The target is the HPt domain-containing protein from Puccinia striiformis.

Target sequence: MPVIEEIVQEYGEAHLEIFIQAYLRRCDSTIRAMEEFFQRGDLSRLAAQAAKLQRWSAALGLNRVYGLSTQILIQSGSNPMNHEEEQIGGKIKLLTRQNARAIQALRQILANRRT

Starting minibinder sequence: SILYLFLIKSEEGRKFIAKIFRKIFVKLVEEEKKEAGVSKLTKEEIEKVADKAVKYMQEKNKEIAKALQ

Every structure and every effect on binding described here comes from computation rather than experiment.

The starting design is our first template, and the first variant mutates it with E32A, M57A, K60I and N61A. In helix 2, binder E32 forms salt bridges with target R25 and R26 and touches A22 and W56. In helix 3, binder M57, K60 and N61 surround target Y66. The variant's predicted affinity for the target decreases sharply. No reliable bound structure emerges; stripping contacts from two patches at once is a plausible cause, but no single mutation can be blamed.

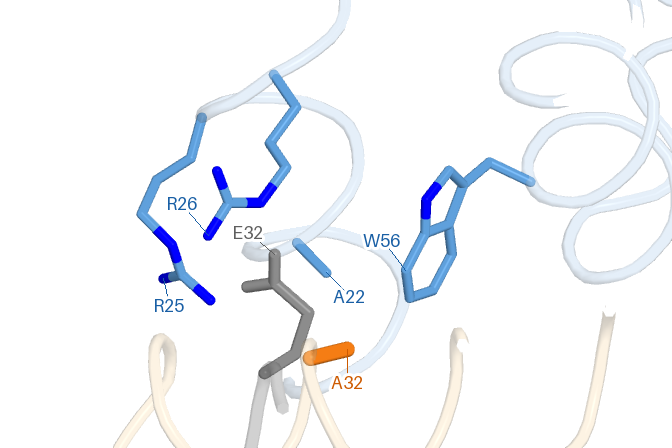
E32A laid onto the template's pose near target A22, R25, R26 and W56, with the old side chain gray, the new one orange and target residues blue. Dashes in these pictures mark polar contacts in a single prediction; the discussion ignores those that don't recur across predictions.

Next come E35W, V38I, K52Y and M57W. Binder E35 pairs with target R26, and loop residue V38 touches target I18. In helix 3, binder K52 pairs with target E6 and E10, while M57 meets target A58 and Y66. These mutations leave the binder's modelled hold looser than the template's. The pose is uncertain, though trading salt bridges for bulky rings may sacrifice charge pairing and crowd the interface.

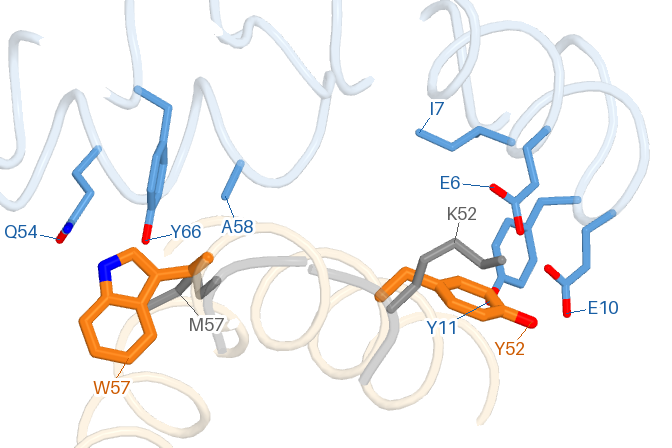
K52Y and M57W laid onto the template's pose near target E6, E10, Y11, A58 and Y66.

F21N replaces a helix 2 phenylalanine that lies against target Q54 and R55. Predicted binding goes up. The asparagine hydrogen-bonds to target R55, although binder E32 loses its packing against target R26 and W56. A small amide probably suits this polar patch better than a hydrophobic ring does. F21N is carried forward into the template.

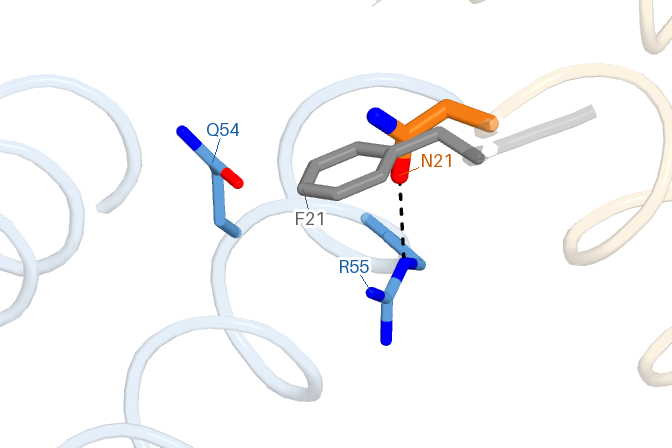
F21N beside target Q54 and R55.

Y56V changes a helix 3 tyrosine that nestles among target V3, A58, G61 and Y66 and hydrogen-bonds to target N63. Applied to the template, it is predicted to yield a far looser binder. The variant cannot be placed reliably on the target. Valine is presumably too short to cover the surface that the ring spans.

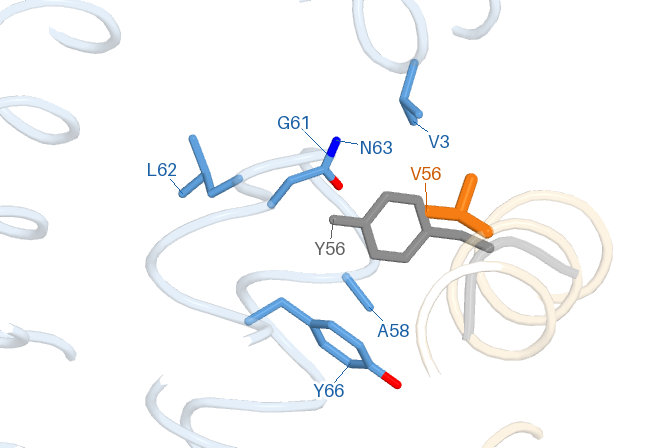
Y56V among target V3, A58, G61, N63 and Y66.

I2T, Y4W, N21Y and F25L are tried together. In helix 1, binder I2 grazes target G77 and S78, while Y4 hydrogen-bonds to target Q54 and rests on L73 and I74. In helix 2, binder N21 bonds to target R55, and F25 contacts target F19 and A59. The variant's computed affinity is far lower than the template's. Its contacts cannot be assigned. Restoring a ring at position 21 may undo the earlier gain, but any of the other mutations could contribute.

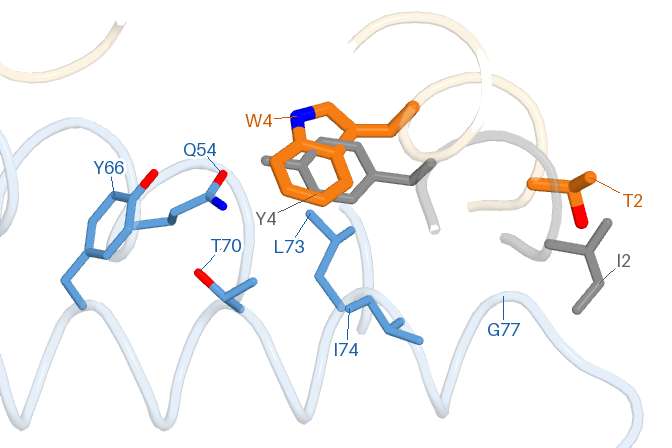
Y4W and I2T near target Q54, L73, I74 and G77.

K60T shortens a helix 3 lysine that lies along target Y66. The variant's predicted affinity decreases greatly, and no dependable pose results. Lysine's long hydrocarbon stem can pack against an aromatic ring. Threonine probably lacks that reach, and its branching near the backbone is also less favorable in a helix.

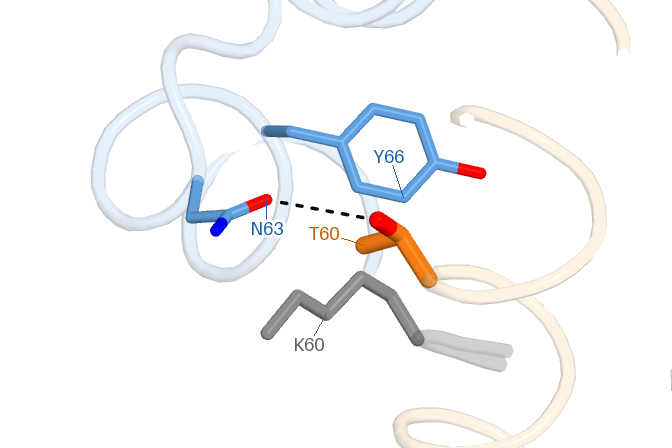
K60T beside target N63 and Y66.

N61E alters the neighboring binder residue, which hydrogen-bonds to target Y66. It leaves the modelled hold on the target much looser. The glutamate finds no stable partner, and contacts shift elsewhere: binder M57 leaves target Y66 and meets R55, while binder E35 loses its salt bridge to target R26. The neutral amide may therefore help seat the whole binder.

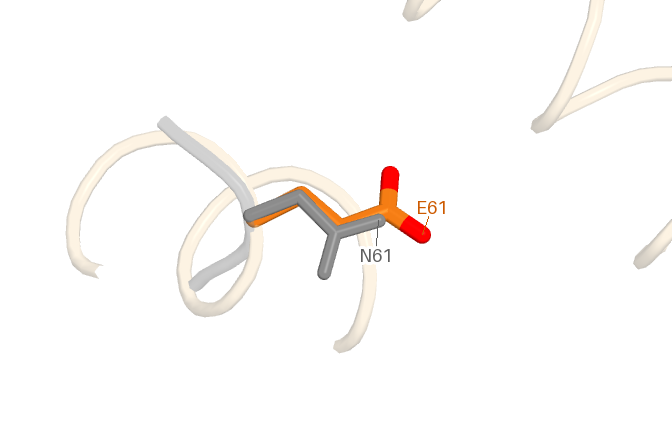
N61E, with the template binder laid onto the variant's pose and no target residue close enough to draw.

L28E puts an acid in place of a helix 2 leucine that touches target R55. Here predicted binding goes up by a large margin. The glutamate forms a salt bridge with target R55 and both hydrogen-bonds to and packs against target W56. Binder E32 also regains its packing with target R26 and W56. The likely advantage is that one carboxylate can satisfy both an arginine's charge and a tryptophan's ring NH, which leucine cannot do. L28E joins F21N in the template.

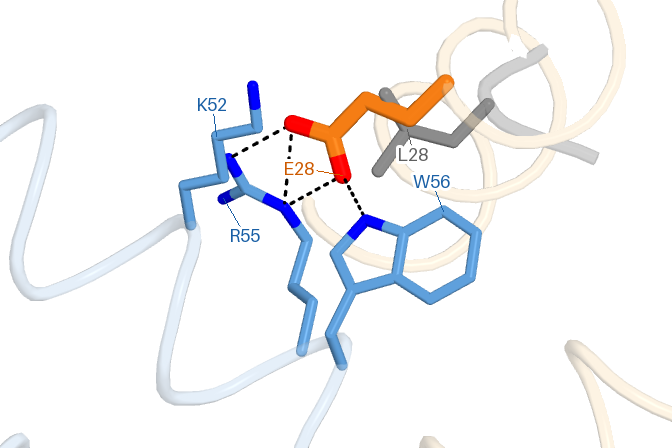
L28E beside target K52, R55 and W56.

A53M lengthens a helix 3 alanine that faces target A58 and A59. It yields a binder predicted to be roughly equivalent to the template. Methionine keeps both contacts and reaches target R55, but binder M57 shifts from target A58 to R55, and binder E32 loses packing with target R26. Gains and losses may cancel, and the template is unchanged.

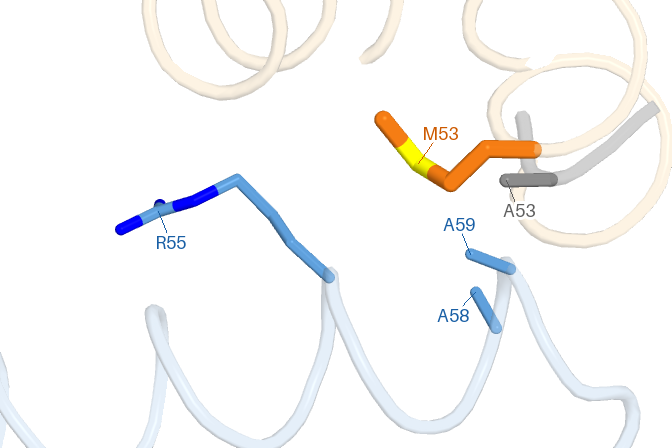
A53M beside target R55, A58 and A59.

V29L enlarges a helix 2 valine that sits against target F19 and W56. The variant's computed affinity appears about the same as the template's. Leucine touches the same aromatic residues, suggesting that either aliphatic side chain serves. The template keeps valine.

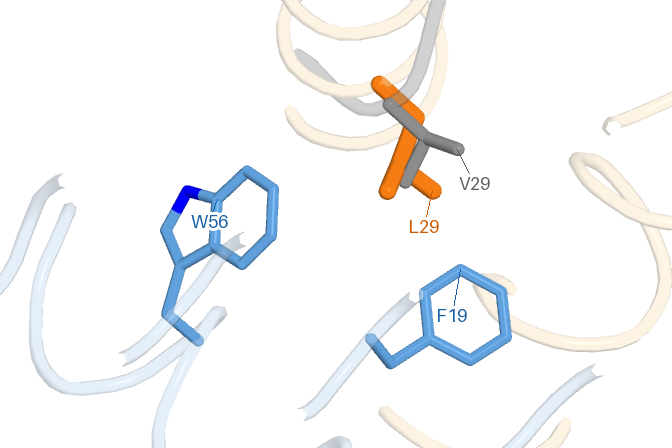
V29L beside target F19 and W56.

Now consider S1N, Y4K, E28L and E32A. Binder S1 makes a backbone hydrogen bond with target L73, and Y4 engages target Q54, L73 and I74. Binder E28 pairs with target R55, and E32 with target R25 and R26. The variant's predicted affinity decreases steeply, leaving no trustworthy pose. Reversing the favorable L28E mutation probably contributes, although the separate effects cannot be untangled.

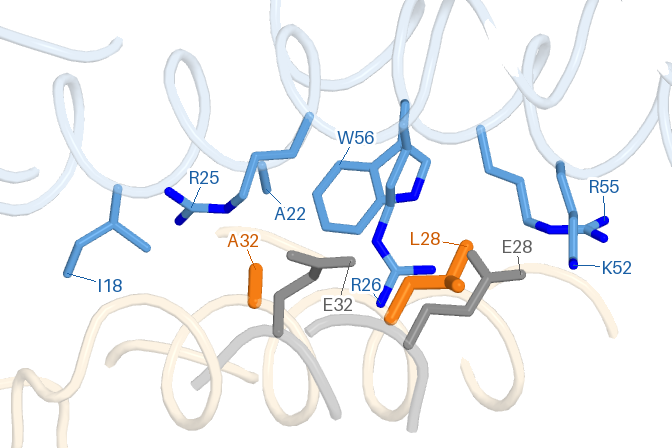
E32A and E28L near target R25, R26, R55 and W56.

Another variant combines V29L, E45V, V49K and A53M. Binder V29 touches target F19 and W56. Along helix 3, E45 hydrogen-bonds to target H15, V49 contacts target Y11 and F19, and A53 faces target A58 and A59. Together the mutations leave the predicted hold tighter than the template's.

Binder V45 now rests on target Y11 and H15. Binder K49 stretches across target I7, Y11, F19 and A59, making a backbone-mediated hydrogen bond with Y11 and another to the backbone of A59. The binder's loop residue K40 also gains contact with target A14 and H15. Since V29L and A53M each change little alone, positions 45 and 49 are plausible sources of the gain, but neither is isolated and the mutations may cooperate. All four enter the template.

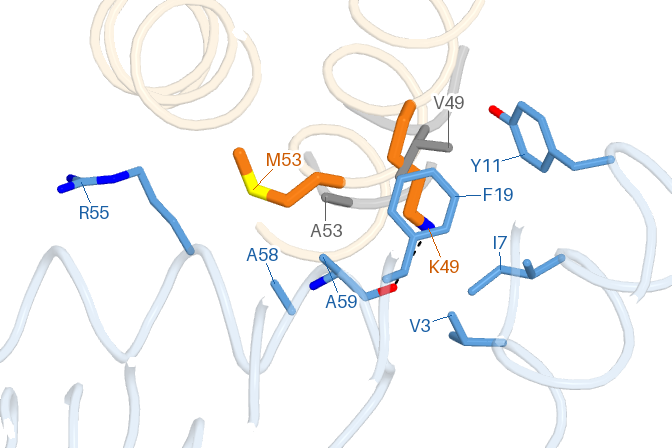
V49K and A53M near target I7, Y11, F19, R55 and A59.

A36G removes a helix 2 methyl group at a position that only brushes target R25. Predicted binding stays about where it is. Glycine makes no lasting contact, and binder E35 loses its salt bridge to target R26, which suggests that this end of the helix contributes little. The mutation is not kept.

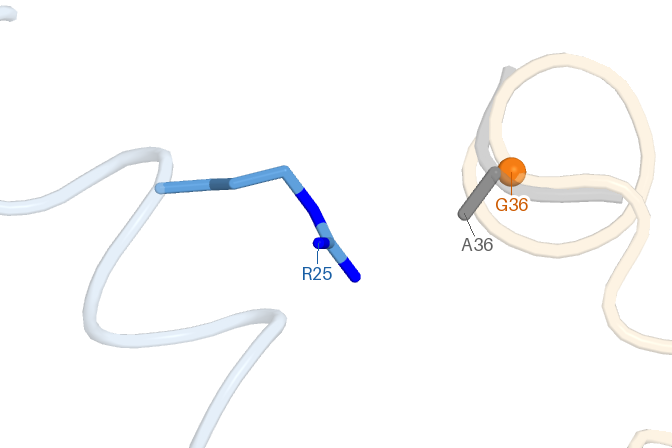
A36G near target R25.

Y56F removes the hydroxyl from the binder tyrosine that bonds to target N63 and lies among V3, A58, G61 and Y66. It yields a binder modelled as about equal to the template. The ring retains its packing, and binder K60 picks up a hydrogen bond to target N63. Set beside Y56V, this implies that the ring matters more than the hydroxyl. The template retains tyrosine.

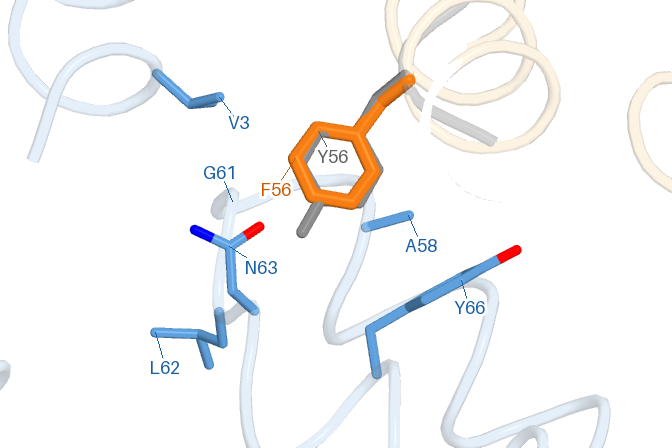
Y56F among target V3, A58, G61, N63 and Y66.

E28W replaces the binder glutamate that pairs with target R55 and hydrogen-bonds to target W56. The variant's computed affinity is lower than the template's. Tryptophan lies against target K52, R55 and W56 but makes neither polar bond, and the binder's own K52 loses its salt bridge to target E10. Added bulk seems a poor substitute for matched charge, so E28 stays.

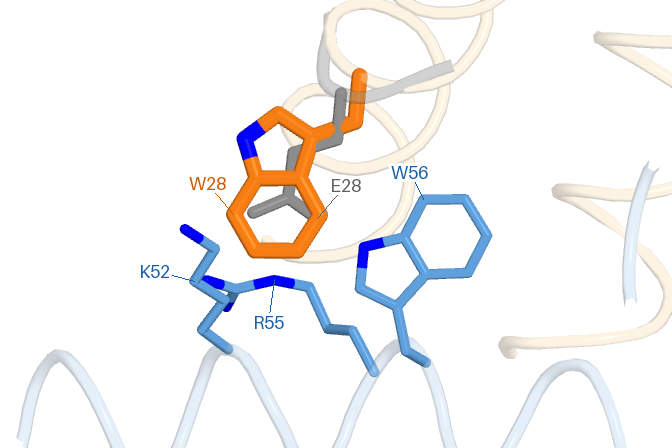
E28W beside target K52, R55 and W56.

F25Y adds a hydroxyl to a helix 2 ring that now contacts target R55, W56 and A59. The variant's predicted affinity is essentially maintained. Tyrosine keeps the same neighbors and gains no hydrogen bond to the target, so the hydroxyl appears tolerated but unused. The template keeps phenylalanine.

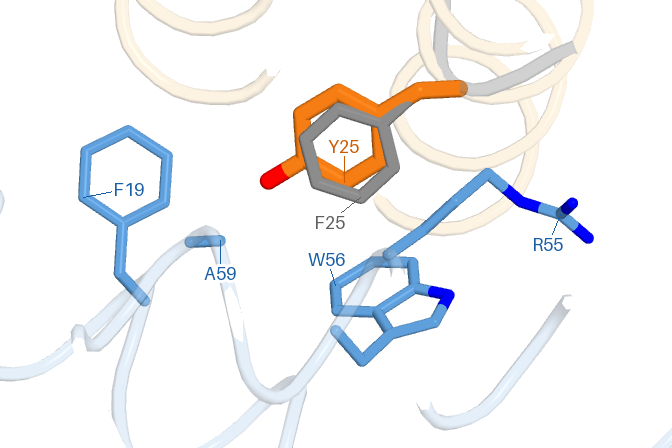
F25Y among target F19, R55, W56 and A59.

I24Y exchanges a helix 2 isoleucine that leans on target R55. It leaves the modelled hold much as it was. Tyrosine also touches only target R55, so its larger surface probably finds nothing more to engage. The mutation is not adopted.

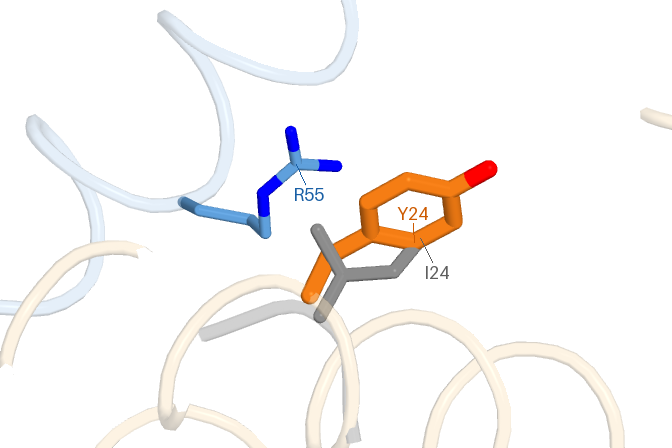
I24Y beside target R55.

The best design overall carries F21N, L28E, V29L, E45V, V49K and A53M, and is predicted to bind far better than the start, with a confidently modelled interface.

Final sequence: SILYLFLIKSEEGRKFIAKINRKIFVKELEEEKKEAGVSKLTKEVIEKKADKMVKYMQEKNKEIAKALQ

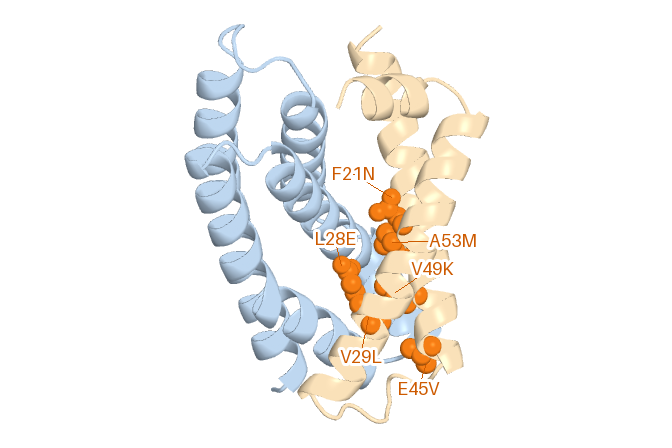
The whole final complex, with the target pale blue, the binder pale orange and the side chains that differ from the start as orange spheres.

What does this target want from a binder? Along helix 2, the predictions favor polar partners for target R55 and W56: above all a glutamate at binder position 28, and also a small amide at 21. Hydrophobic replacements fare worse at both. Nearby, binder position 25 accepts phenylalanine or tyrosine, 29 accepts valine or leucine, and 24 and 36 tolerate the changes tried. Binder E32 pairs with target R25 and R26, and binder Y4 bonds to target Q54, though neither is tested alone.

Along helix 3, the predictions favor preserving the cluster around target Y66, with an aromatic ring at binder position 56, a long side chain such as lysine at 60 and a neutral amide at 61. They also favor binder V45 and K49 against the patch around target Y11, at least in company with binder L29 and M53. The changes to avoid are shortening binder residues 56 or 60, placing an acid at 61, and trading the salt bridge at 28 for hydrophobic bulk.